# Minibinder substitutions against a DsbE family protein

A tryptophan, set in a loop just ahead of the CXXC motif, was the landmark of this site on a DsbE family thiol:disulfide interchange protein from a Gammaproteobacteria bacterium.

Target sequence: MLPSIQELVDLNGDFIDEMSLSNGKVLLNVWASWCITCLVEHPFLSKLSKGEDLIIIGINYKDDLSKAKNYLDENGDPYKFSIFDYKGNFALKLGVTGAPETFLVIDGKIVKHRIGEINQKVWNDEFKVFF

Starting minibinder, 86 residues: SESEAKERKLLERLRKVIRAAPNNEFVMRILRNIYSQLEDGTFDEYAEEYDENFKGEGLDFKDPEDREIIKDALKEVIDEYEEENQ

Predicted starting complex, target first:
Amino acid sequence: MLPSIQELVDLNGDFIDEMSLSNGKVLLNVWASWCITCLVEHPFLSKLSKGEDLIIIGINYKDDLSKAKNYLDENGDPYKFSIFDYKGNFALKLGVTGAPETFLVIDGKIVKHRIGEINQKVWNDEFKVFF
Amino acid sequence: SESEAKERKLLERLRKVIRAAPNNEFVMRILRNIYSQLEDGTFDEYAEEYDENFKGEGLDFKDPEDREIIKDALKEVIDEYEEENQ
């Protein structure tokens, strides 16, 4: 179901805790500094990140590390952390073909995959049923 | 024509993105960079494959005709933005 995150690192080069995806409700959000559509959904992600029971983890997809950090510095960082998926291999195992894409993971299992931006209407129509 | 229809739809999407993004200056920085790379022949393949606005129109950055469609749309939206913000 979920690919292994063993040996993956975040944007600081730190290994990712494998337990991060195992419990509760987690959004995996595919983004990149070159992604204009990601900037459209960014305020909604920031709103969601302030919720109590939902963790947002980024998948920084085929990006330049310094540009990725600059993007978060300029627009805010709604993610608990972002996986640095420089070659896109982790995203490929998830079936990702571009950005943005969002997965809902509940107790370590993917229950929803959305291609394209997420907003309040999309949330209500496609994600809210799982809450 | 089919090319003109693709260009018009891409323009519409780009305009919508610029209006919808709170940090539309960052959007414009991205678009200007893509345009510059298309002009110079140094285009970054990552943008080609992955942004849902380009994929959604069936545009392929490896296709010379599609590159011209994208370049024309980018020029128009960049020019519009600069005129509106002067």

The binder's first two helices lay against target I36, L39 and V40, while its third ran past target W34, T37 and A99. All structures and binding effects described here were computed, not measured. Each variant was built from and compared with the best design so far, called the reference.

## N23L

Binder N23, in the loop after helix 1, hydrogen-bonded to target N75. The model said leucine greatly weakened the interface. No reliable pose emerged, perhaps because leucine could not supply that bond.

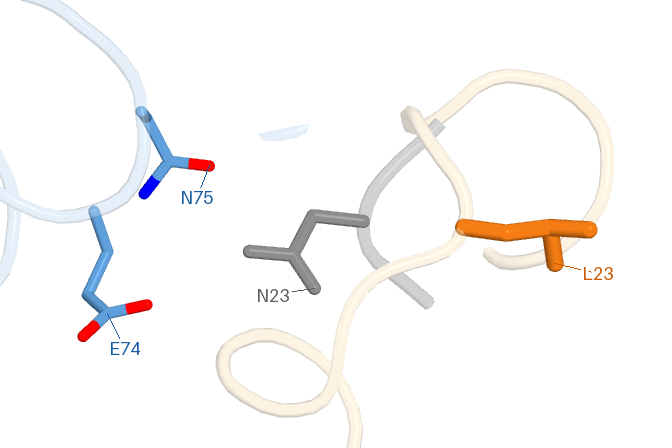
N23L near target E74 and N75, with the old side chain gray, the new one orange and target residues blue. In every panel, a dashed line is a polar contact in that particular model; a bond that most other predictions lack is treated as absent in the text.

## I30P

In helix 2, binder I30 rested against target W34 and I36. Per the model, proline probably lowered affinity sharply. The binder could not be placed confidently; proline, lacking a backbone NH, may have disrupted the helix.

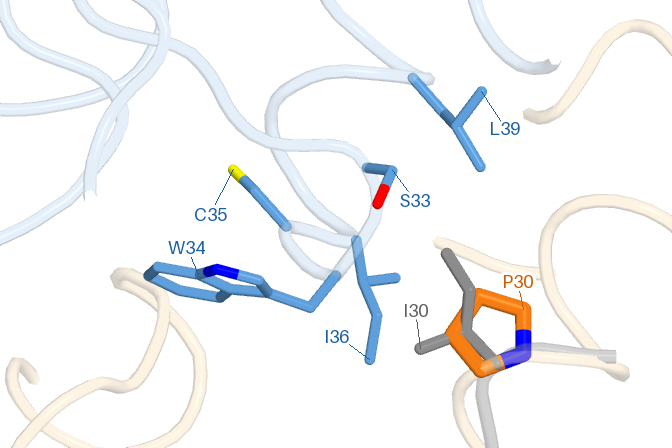
I30P beside target W34, I36 and L39.

## I30A

Alanine replaced the same isoleucine beside target W34 and I36. With this substitution, predicted binding was badly compromised. The pose was again uncertain. Since alanine suits helices, lost hydrophobic bulk was the likelier cause.

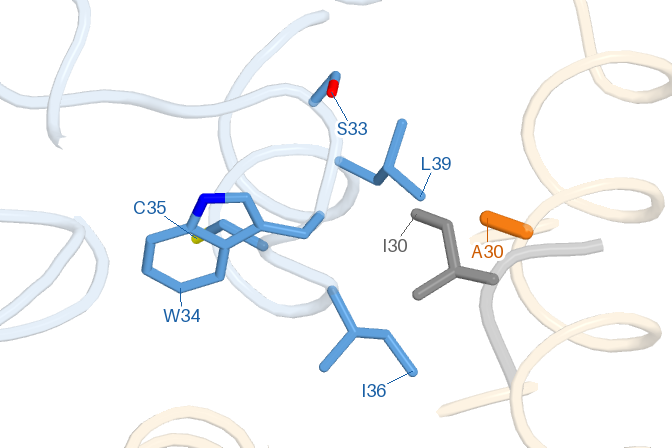
I30A beside target W34, I36 and L39.

## K16R

Binder K16, in helix 1, had no lasting target contact. The model said arginine strengthened the interface, and K16R entered the reference. Arginine found no steady partner in this prediction either, leaving the gain unexplained.

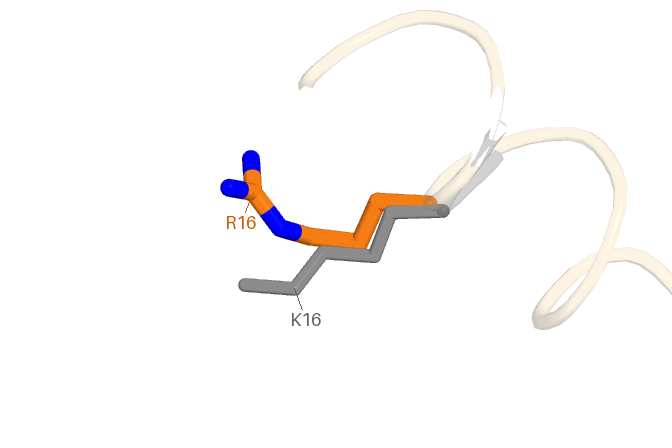
K16R, with no target residue close enough to draw.

## V27P

Binder V27 sat against target I36 and L39. Per the model, proline probably cut affinity severely. No dependable pose remained, plausibly because proline distorted helix 2 where it met this hydrophobic patch.

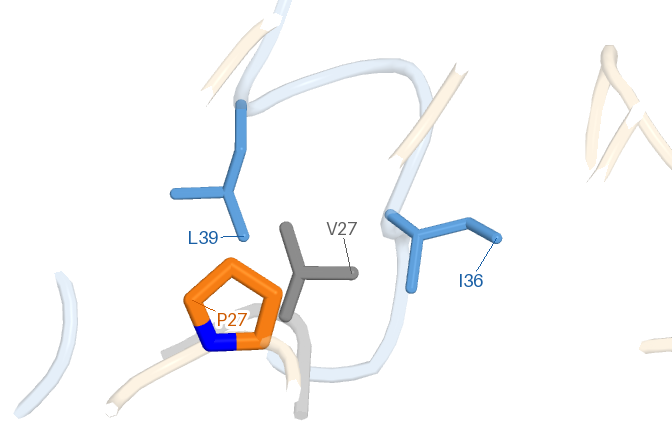
V27P laid onto the earlier pose, with target I36 and L39.

## A21L/A47K/N53R

Binder loop residue A21 touched target L39 and V40; in helix 3, A47 touched target W34 and N53 hydrogen-bonded to target T37. With all three replaced, binding was expected to suffer greatly. The pose was unresolved. Larger side chains may have crowded the site, but none could be blamed individually.

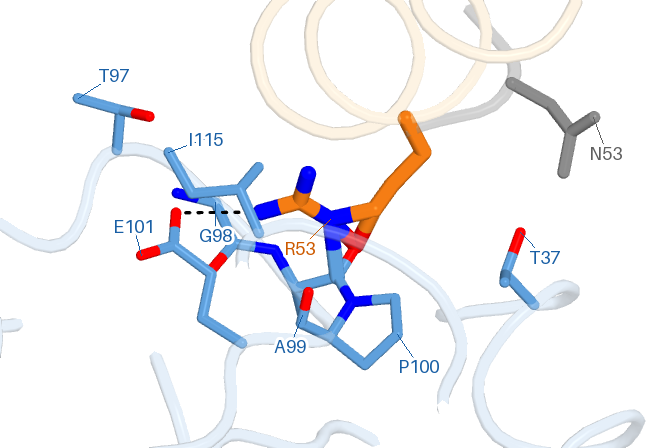
N53R near target T37, A99 and E101.

## A5E/F26Y/E49K/E52Q

Binder A5 and E49 had no steady partners in the reference. F26 lay against target L39, Y71 and E74, while E52 shared a backbone hydrogen bond with target A99, near the like-charged E101. The model said the combination strengthened the interface, and all four were kept.

Y26 retained its neighbours, and E5 and K49 made no steady contact. Q52 kept the backbone bond, touched target A99, P100 and G116, and hydrogen-bonded to E101. Binder Y46 also reached target W34 and K62. Relieving repulsion plausibly helped, though E52Q was never tested alone.

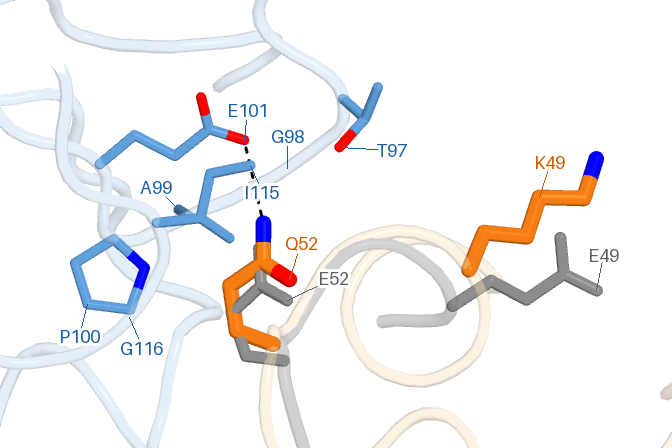
E52Q and E49K with target A99, P100, E101 and G116.

## R16E/N23Q/D51G/N53E

Binder R16 by now formed a salt bridge with target E117. N23 hydrogen-bonded to target N75, D51 to target I36 and T37, and N53 to T37. Per the model, these substitutions probably lowered affinity steeply.

The pose shifted: E16 faced the like charge of target E117, Q23 only grazed target E74 and N75, and G51 disengaged. E53 hydrogen-bonded to target I36 and T37, apparently without offsetting the combined losses.

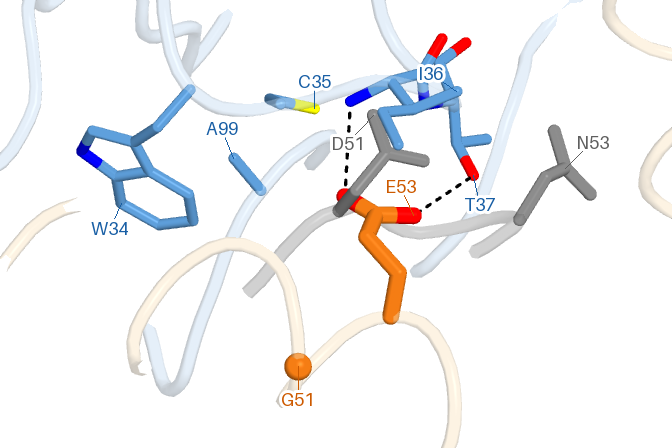
N53E and D51G near target I36 and T37, with the old binder laid onto the new pose.

## R16Q/Y26I/N53M

Binder R16 paired with target E117, Y26 covered target L39, Y71 and E74, and N53 bonded to target T37. Replacing them was predicted to compromise binding severely. Q16 and I26 lost steady contact, and M53 kept only a backbone bond to T37. Lost charge pairing, aromatic packing and hydrogen bonding could all have contributed.

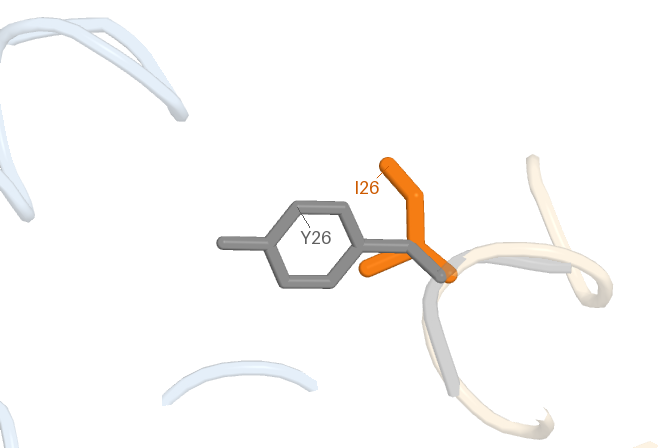
Y26I, with the old binder laid onto the new pose and no target residue near enough to draw.

## N23K/Y26V/Y50W

Binder N23 bonded to target N75, and Y26 met target L39, Y71 and E74. Y50, in helix 3, touched target W34, Y61 and K62 and hydrogen-bonded to K62 and A99. The model said this variant had a much weaker interface.

K23 merely leaned on target E74, V26 missed target Y71, and W50 retained only the backbone bond to target A99. Neither tyrosine appeared adequately replaced, though the effects were inseparable.

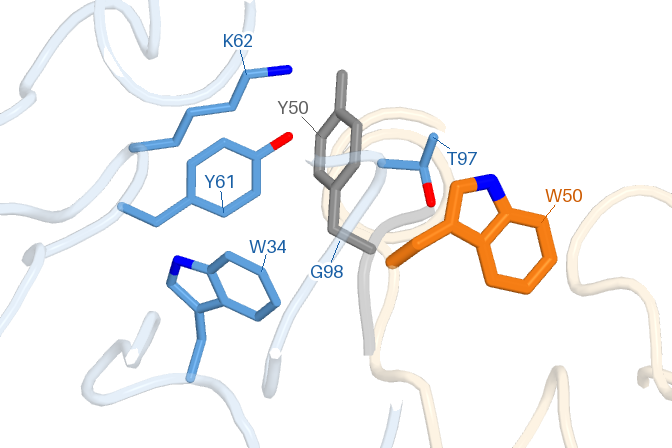
Y50W with target W34, Y61 and K62.

## R16Q/P22S/R29K

Binder R16 and R29 formed salt bridges with target E117 and E74, respectively, and loop residue P22 touched target P43. Per the model, affinity probably fell sharply. S22 and K29 kept their partners, whereas Q16 lost its bridge. Binder R13 took over target E117, however, so the contacts explained little; a looser loop was one possibility.

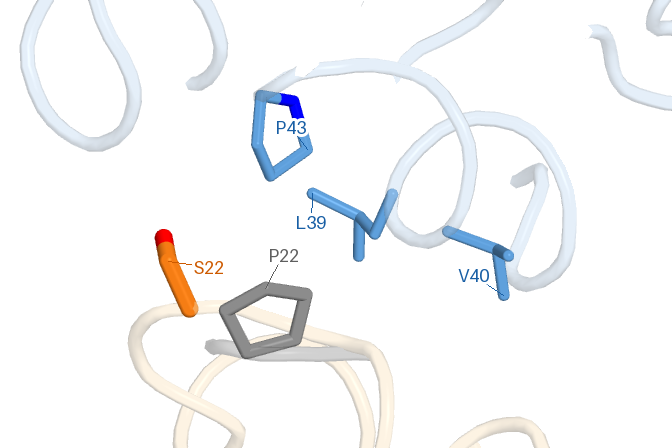
P22S near target L39, V40 and P43.

## R13F/I30M/D51N

Binder R13, in helix 1, lacked a steady partner. I30 touched target W34 and I36, and D51 hydrogen-bonded to target I36 and T37. With these substitutions, binding was expected to improve, and the variant became the reference.

In a shifted pose, F13 and M30 both met target I36, while N51 disengaged. Binder P22 gained target H42 and N75, and binder N23 lost its bond to N75. Added hydrophobic cover around I36 may have outweighed the losses, but no substitution could be credited separately.

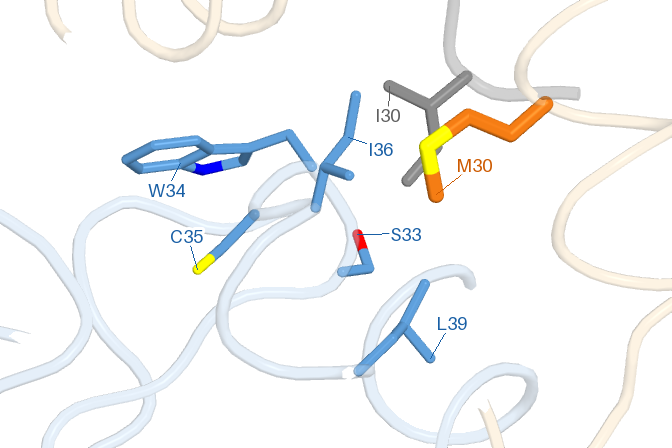
I30M beside target W34, I36 and L39.

## N53D

Binder N53 now hydrogen-bonded to the backbone of target W34 and I36 and rested against I36. The model said aspartate strengthened the interface, so it was carried forward.

D53 bonded to the backbone of target I36 and T37 and to the T37 side chain. Backbone NH groups at the start of a helix suit a carboxylate, which likely explained the gain.

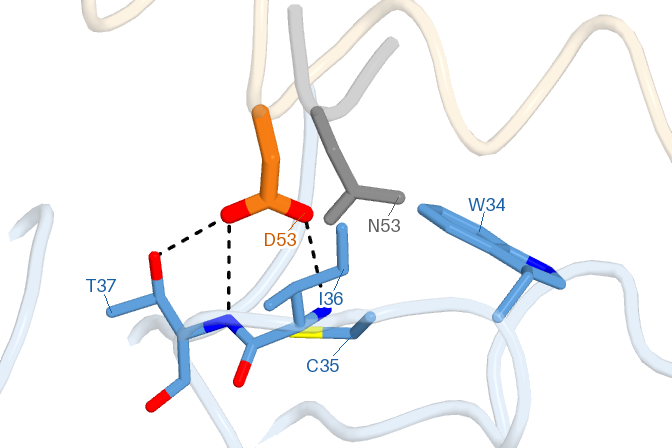
N53D with target W34, C35, I36 and T37.

## F13L/Y50V/D53P

Binder F13 touched target I36, Y50 touched target W34, and D53 bonded to target I36 and T37. Per the model, this trio probably reduced affinity greatly. L13 only brushed target T37, V50 still met W34, and P53 held no steady contact. Losing the aspartate's bonds was a likely contributor.

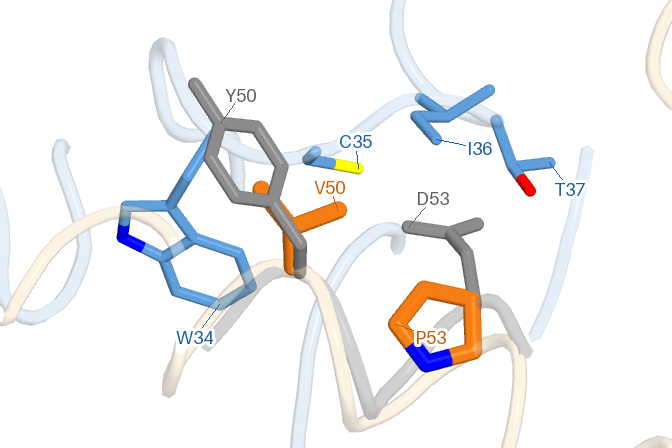
D53P and Y50V near target W34, I36 and T37.

## V17I/Y26E/M30L/F54R

Binder V17 and M30 together covered target I36, L39 and V40. Y26 contacted target L39, Y71, E74 and N75, and F54 grazed target I36. Changing all four left predicted binding heavily compromised. No trustworthy pose resulted; charges beside hydrophobic surface, or glutamate near target E74, may have been responsible.

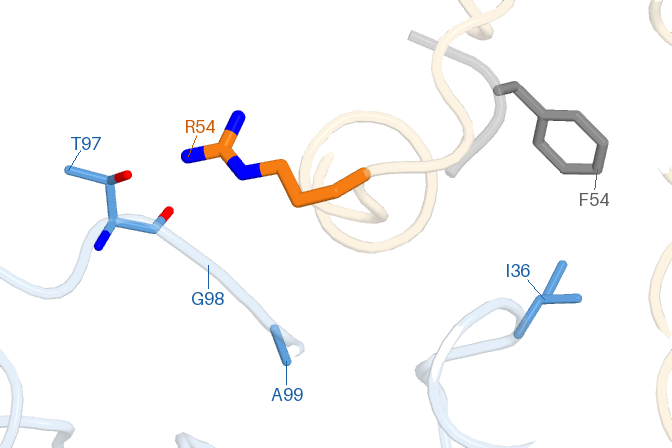
F54R laid onto the earlier pose, with target I36, T97 and A99.

## A20V

Binder A20, in helix 1, touched target V40. The model said valine left the interface about as strong, and the reference kept alanine. V20 met the same residue, suggesting room for extra bulk but little reward.

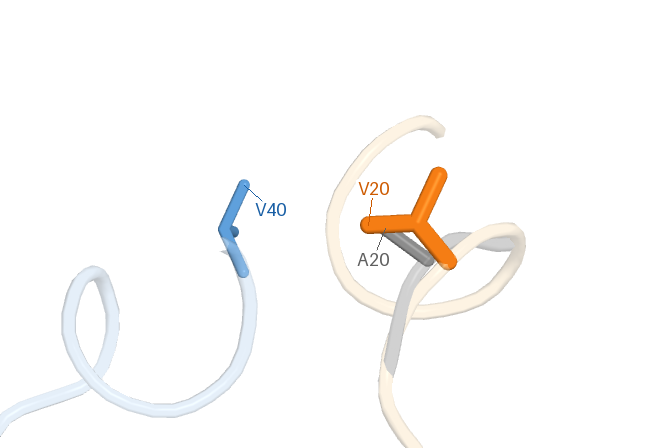
A20V beside target V40.

## Y26N/M30F/K49Y/F54Y

Binder Y26 met target L39, Y71, E74 and N75, and M30 met target I36 and L39. K49 now lay against target W34 and K62, while F54 skimmed target I36. Per the model, affinity probably dropped a long way.

N26 engaged only target E74, F30 traded target L39 for W34, Y49 kept only W34, and Y54 had no steady partner. Uncovering L39 and losing contacts from binder P22 and N23 plausibly contributed.

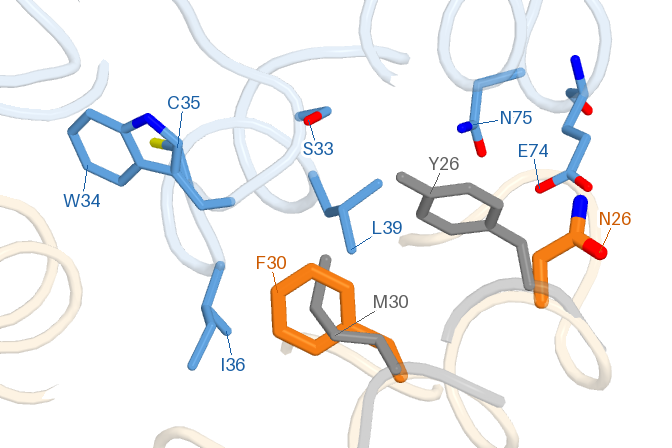
Y26N and M30F with target W34, I36, L39 and E74.

## N23D

Binder N23 now hydrogen-bonded to the backbone of target E74. With aspartate there, binding was predicted to be severely compromised. D23 lost the bond and placed negative charge beside E74, suggesting that the position needed a neutral hydrogen-bond donor.

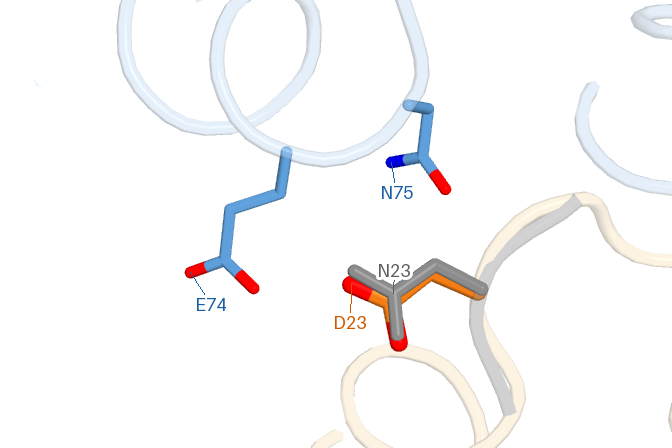
N23D near target E74 and N75.

## G56K

Binder G56, in helix 3, made no persistent target contact. The model said lysine left interface strength essentially unchanged, and it was not kept. K56 bonded to the backbone of target A99, and K49 to that of target K62. The cost of ordering flexible lysines may have cancelled any benefit.

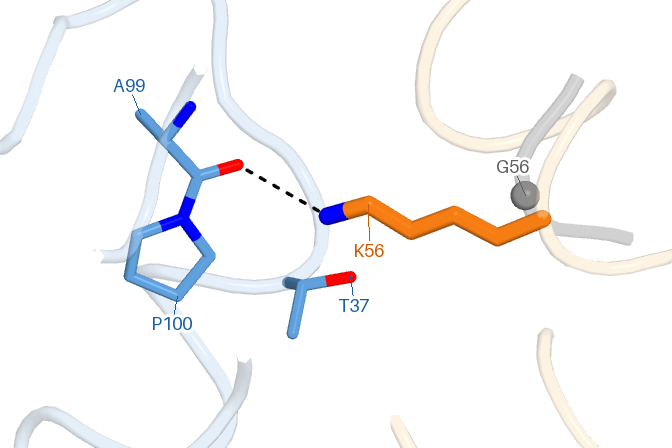
G56K near target T37, A99 and P100.

## A5E/R13F/K16R/F26Y/I30M/E49K/D51N/E52Q/N53D

The best design was the reference established by N53D. Its modelled interface was confident, and its predicted binding far better than the start's.

Final sequence: SESEEKERKLLEFLRRVIRAAPNNEYVMRMLRNIYSQLEDGTFDEYAEKYNQDFKGEGLDFKDPEDREIIKDALKEVIDEYEEENQ

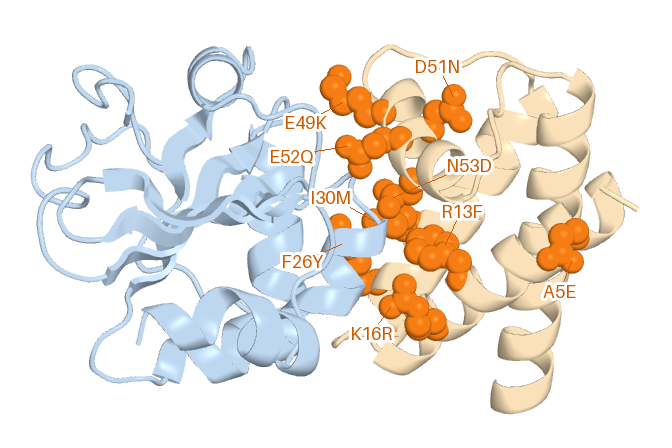
The final complex, with the target pale blue, the binder pale orange and side chains differing from the start as orange spheres.

The predictions favored hydrophobic cover over target I36, L39 and V40, supplied by binder F13, V17, A20 and M30, with an aromatic ring at binder position 26 reaching target Y71. Binder Y46, K49, Y50 and Q52 surrounded target W34, and binder P22 met target H42 and P43. Many of these preferences rested on combined substitutions or contacts alone.

Single substitutions gave the clearest polar preferences: aspartate at binder position 53, facing the backbone of target I36 and T37, and asparagine at 23, beside target E74. Arginine was favored over lysine at 16, and binder R16 and R29 ended up paired with target E117 and E74. The predictions argued against proline at binder positions 27 and 30, alanine at 30, and leucine or aspartate at 23, and more tentatively against removing the ring at 26 or the positive charge at 16.